Our target is the HTH-type transcriptional repressor YtrA, from Candidatus Cloacimonadota.

Here is its sequence: MKIFNAEAPIYLQLRQHIEELILDKALQEEEAIPSIRVMSRDYKLNPITVGNALSSLVDEGILYKKRGVGMYVSPDARQLIIATRGKDFVKEKLEPVLVNARQLEVPKEELYRIIDDIYGGKDE

And here is the starting nanobody, numbered sequentially along the chain: AVQLQASGGGFVQPGGSLRLSCAASGFSVSTANVGWFRQAPGKEREFVSAISVIDDGTYYADSVKGRFTISRDNSKNTVYLQMNSLRAEDTATYYCAASVKIGGGSTVKEYWGQGTQVTVSS

Modelled complex:
């Protein structure tokens, strides 16, 4: 599976992928997540890397562990991800892209059109 | 400071056994994902075995499953790799590695021990 790149540690990329599945409701709150063995096989990652990603998500309250049973998506997971990721998104991701767009002389009107298209719900 | 000391390598005949030790300092092995990797000359480093703290599971590469056993002794802050039924293809430098949480967040840092040589004469 080729969803990983060299720009960040793989465990952070796996963590982000799991968060995206939760945001998209492909993993629902209170749903069991696959075991480390299953994830290591399916993503072709060693168990330490998978373990790091899962530990990170448990520490932040996005997942929780039932002792002897497995790991589950927390009931507040989606809200936690949105609150945490949304707060830093504008400053750390969007502003640099907009600075680059200005340097490339992308017209403001094109940016507004793109915003209207995305927020208008045309790509349900 | 976080340190990992790998030891226990040596020369052994095919079919023999060795036990590798990974003594940790600066963190508790009970709170970290700890594992073993190996690298033969001219090959990429490959996963051998690990203990995960999130599920307390032990994990093995297919090539060593059934022959190697990983274990942890929390009182000695040490992880062991018992290697039985050794084969020529097990000849490699074996590295202990741990993922240790740093700071107050969920960031981990990977630490690697110095390698210990295992040579299986054939």
């Amino acid at each position: 599976m080729k969803i990983f790149n060299a720009e960040a540690p793989i465990y952070l990329q796996l963590r982000q992928h799991i968060e995206e599945l939760i945001l998209d409701k492909a993993l629902q709150e209170e749903e069991a997540i696959p075991s480390i063995r299953v994830m290591s096989r399916d993503y072709k990652l060693n168990p330490i890397t998978v373990g790091n990603a899962l530990s990170s998500l448990v520490d932040e309250g996005i997942l929780y562990k039932k002792r002897g049973v497995g790991m589950y998506v927390s009931p507040d997971a989606r809200q936690l991800i949105i609150a945490t990721r949304g707060k830093d998104f504008v400053k750390e991701k969007l502003e640099p892209v907009l600075v680059n767009a200005r340097q490339l002389e992308v017209p403001k009107e094109e940016l507004y059109r793109i915003i209207d298209d995305i927020y208008g719900g045309k790509d349900e | 400071a976080v340190q990992l000391q790998a030891s226990g390598g040596g020369f052994v005949q095919p079919g023999g056994s060795l036990r590798l030790s990974c003594a940790a300092s600066g963190f508790s092995v009970s709170t970290a994902n700890v594992g073993w990797f190996r690298q033969a000359p001219g090959k990429e480093r490959e996963f051998v075995s690990a203990i995960s703290v999130i599920d307390d599971g032990t994990y093995y590469a297919d090539s060593v499953k059934g022959r190697f056993t990983i274990s942890r002794d929390n009182s000695k802050n040490t992880v062991y790799l018992q290697m039985n039924s050794l084969r020529a293809e097990d000849t490699a430098t074996y590295y202990c590695a741990a993922s240790v949480k740093i700071g107050g967040g969920s960031t981990v840092k990977e630490y690697w021990g110095q390698g210990t040589q295992v040579t299986v004469s054939s």

Every structure and every change in binding you will meet is computed, not measured.

Our first round is Y59V, and the prediction puts its effect on binding down as strongly unfavorable. In the starting design, this CDR2 tyrosine rests against the target's I36, R37 and P47. With valine, the binder cannot be placed reliably, presumably because so short a side chain cannot replace the ring across that patch.

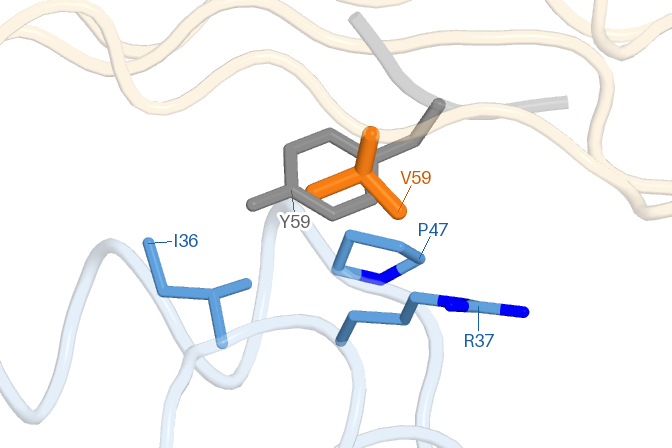
Y59V is shown with the old side chain gray, the new one orange, and target residues I36, R37 and P47 blue. In every panel, a dashed line is a polar contact in that particular model; the description keeps to bonds found in a majority of the models.

Applied to the same binder, S106D is predicted to be very detrimental to binding. This CDR3 serine hydrogen-bonds to the target's R15, S56 and E60. The mutant has no dependable pose, and one likely reason is that it brings a negative charge up against E60.

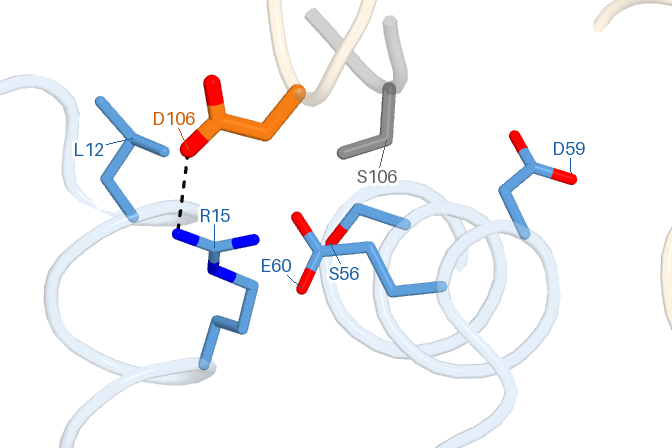
S106D appears with target residues L12, R15, S56, D59 and E60.

The G35K variant is expected to bind far worse. The glycine, in CDR1, only grazes the target's I48. With lysine no convincing complex emerges, which suggests there is little room here for a long, charged side chain.

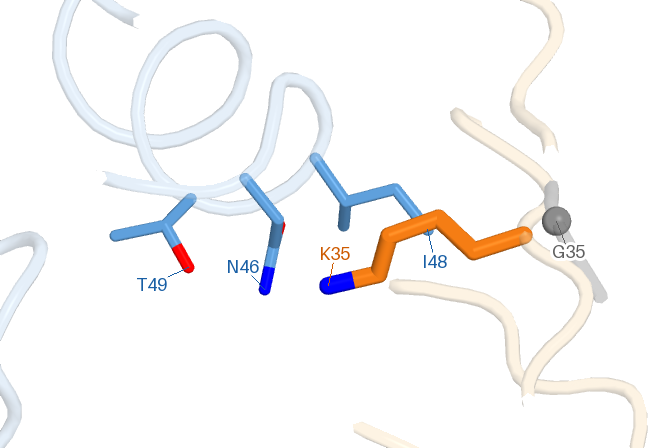
G35K is laid onto the earlier pose, beside target residues N46, I48 and T49.

Next we have N33Y with S99Q, and their computed effect is strongly unfavorable. The original residues, in CDR1 and CDR3 respectively, both hydrogen-bond to the target's N52, and N33 also leans on the target's I48. Larger side chains may crowd this polar site, but the variant's pose is uncertain, and we cannot blame either mutation alone.

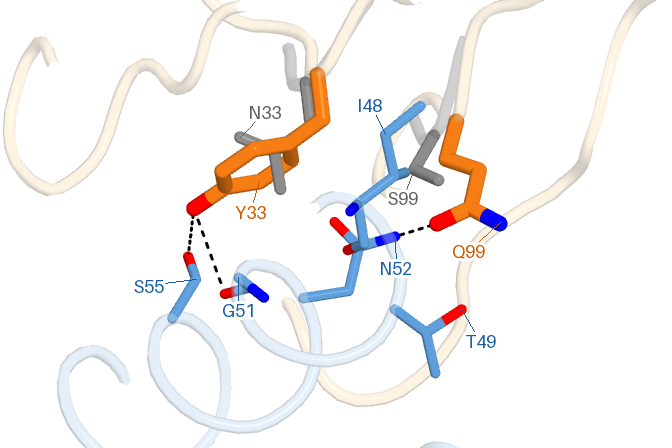
N33Y and S99Q are drawn with target residues including I48 and N52.

In CDR2, S52D is predicted to do great harm to binding. The serine just brushes the target's I36, and with aspartate the binder finds no settled position. A charge is probably costly in such nonpolar surroundings.

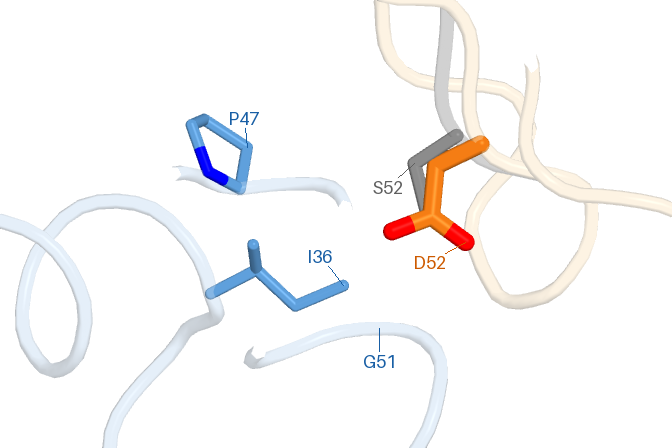
S52D is seen with target residues I36, P47 and G51.

The variant carrying D55S and E110Y is also modelled as binding far worse. The binder's D55, in CDR2, hardly reaches the target's I36, and E110, in CDR3, has no consistent partner, yet the double mutant yields no trustworthy pose. The contacts do not explain this one.

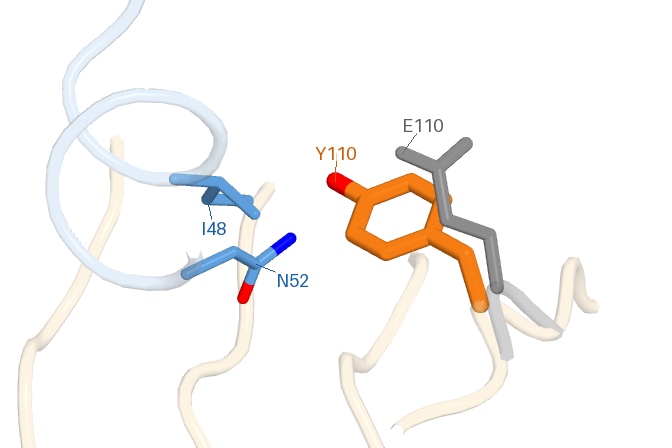
E110Y is superimposed on the earlier pose, with target residues I48 and N52.

For S52F, the predicted effect on binding is heavily unfavorable. In place of serine's light touch on the target's I36, we get no reliable complex. The ring may simply be too bulky for the space.

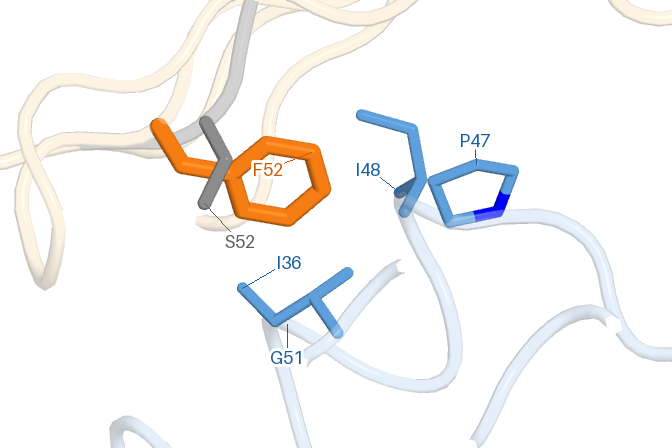
S52F is shown with target residues I36, P47, I48 and G51.

Applied together, Y59E and S99M are predicted to be severely detrimental to binding. We give up the tyrosine that covers the target's I36, R37 and P47, along with the serine that hydrogen-bonds to its N52, and the binder's placement becomes uncertain. Glutamate lacks the broad ring and methionine lacks the hydroxyl, so either could be responsible. Our current lead is still the starting design.

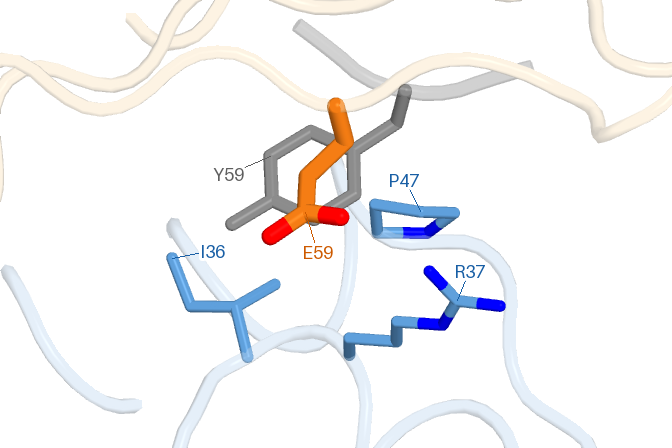
Y59E is drawn with target residues I36, R37 and P47.

The V34T variant is expected to bind better. Valine and threonine are similar in shape, and from this CDR1 position each only skims the target's I48, so the contacts offer no reason for the gain. This variant becomes the current lead, and we carry T34 forward.

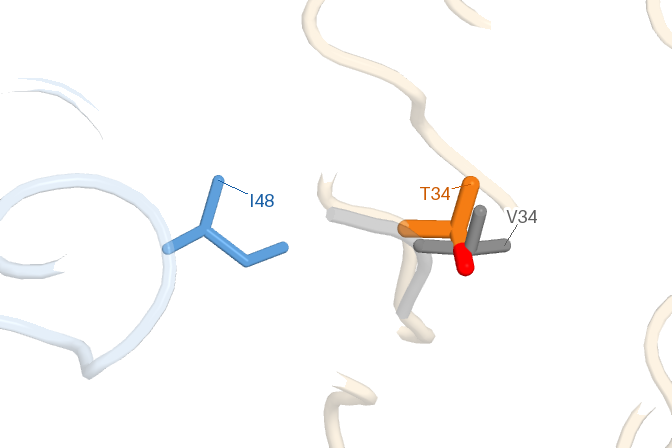
V34T appears beside target residue I48.

Now take G57D together with T107L: their computed effect on binding is favorable. In CDR2, glycine has no steady partner, whereas aspartate forms a salt bridge with the target's R37. In CDR3, threonine only brushes the target's Y11, whereas leucine settles against the neighboring L12. Pairing opposite charges and bringing two hydrophobic side chains together both make chemical sense, but we cannot divide the credit. Both mutations join the current lead.

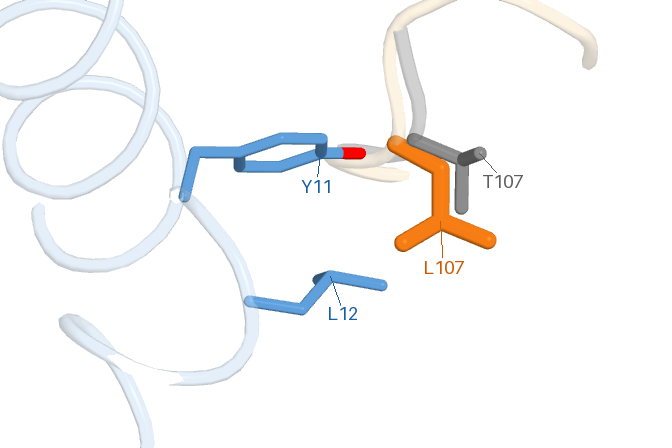
T107L is drawn with target residues Y11 and L12.

Applied to this binder, V108P is predicted to be very harmful to binding. Locally, little changes: like valine, proline lies against the target's Y11 and N52 and keeps a backbone hydrogen bond to Y11. But look further away. The binder's S106 loses its hydrogen bonds to the target's R15 and S56, and the binder's I54 stops packing against the target's K65. Proline's rigid backbone may shift CDR3 enough to disturb these contacts. We keep the valine.

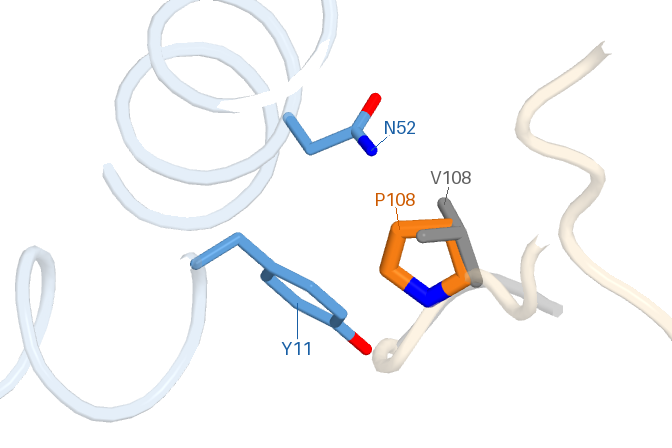
V108P is shown with target residues Y11 and N52.

The D55M variant is modelled as binding worse than the current lead. Where aspartate scarcely meets the target's I36, methionine lies against the target's G70 and M71. That added packing does not account for the decline, and it reminds us that a new contact need not be a useful one.

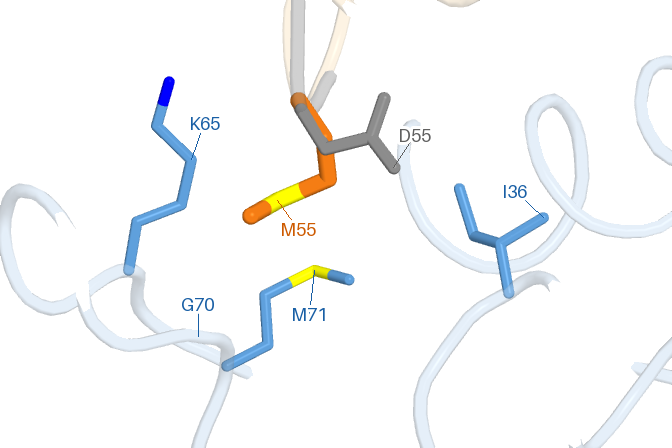
D55M is seen with target residues I36, K65, G70 and M71.

For D55F, the predicted effect on binding is roughly neutral. In place of aspartate's slight touch on the target's I36, the ring spreads over the target's K65, K66, R67, G70 and M71. Meanwhile the binder's I54 trades contact with the target's V58 and K65 for the target's L54, and the binder's D57 loses its salt bridge to the target's R37. Gains and losses seem to cancel, and we keep the aspartate.

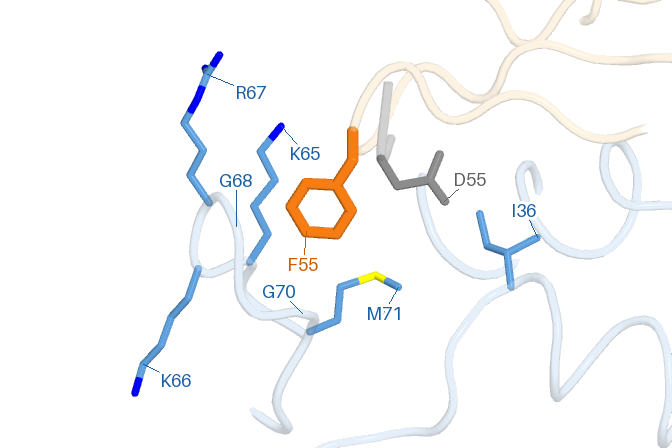
D55F appears with target residues including K65, K66, R67, G70 and M71.

Applied to the current lead, S52I is predicted to benefit binding. Serine only grazes the target's I36, but isoleucine nestles against the target's P47 and I48. The binder's D55 now rests on the target's I36, although the binder's I54 no longer leans on the target's K65. Recalling aspartate and phenylalanine at this position in the starting design, we can infer that the space suits a nonpolar side chain of moderate size. This becomes the current lead.

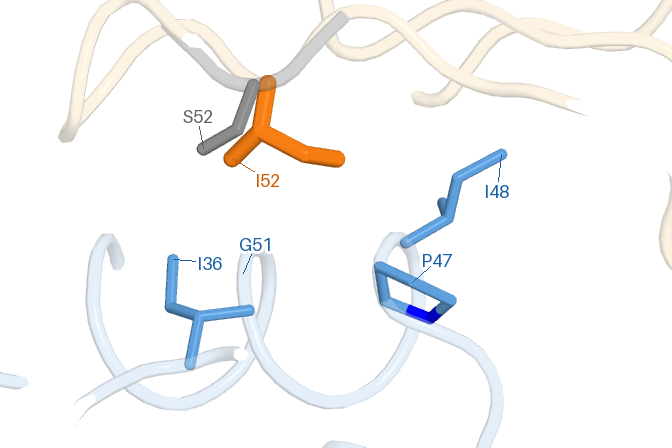
S52I is drawn with target residues I36, P47, I48 and G51.

The I52A variant is expected to bind worse. Alanine loses the contact with the target's P47 and I48 and just skims its I36, while the binder's D55 no longer rests on that residue. Being nonpolar is apparently not enough without the reach. We keep the isoleucine.

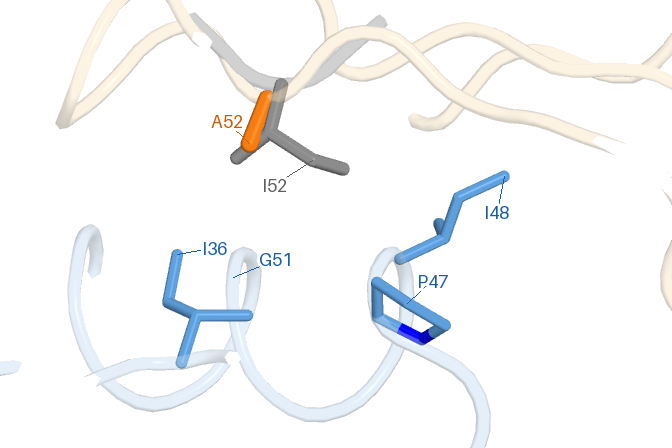
I52A is shown with target residues I36, P47, I48 and G51.

The best design of the series carries V34T, S52I, G57D and T107L, and is predicted to bind far better than the start.

Here is its sequence: AVQLQASGGGFVQPGGSLRLSCAASGFSVSTANTGWFRQAPGKEREFVSAIIVIDDDTYYADSVKGRFTISRDNSKNTVYLQMNSLRAEDTATYYCAASVKIGGGSLVKEYWGQGTQVTVSS

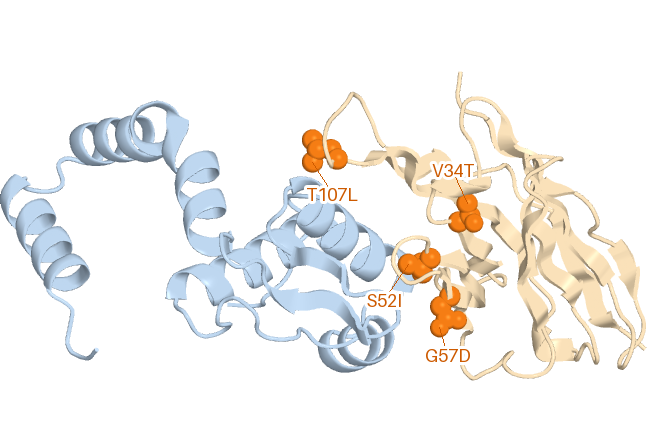
The final complex shows the target pale blue and the binder pale orange, with side chains that differ from the start as orange spheres.

So what does YtrA want from a binder? The predictions favor nonpolar and aromatic cover for the target's N46, P47 and I48, supplied by framework F37 and F47 and by A50 and I52 in CDR2. They favor the binder's Y59 across the target's I36, R37 and P47, with an acidic residue at binder position 57 facing that arginine. The binder's I54 adds hydrophobic contact with the target's V58 and M71.

The favored polar contacts come largely from small side chains: binder N33 and S99 meet target N52, and binder S106 meets target R15, S56 and E60. Binder K101 pairs with target D59, while binder L107 and V108 cover target L12 and Y11.

On the binder, the predictions argue against aspartate at 52 or 106, too large or too small a side chain at 52, lysine at 35, methionine at 55, proline at 108, and giving up the tyrosine at 59.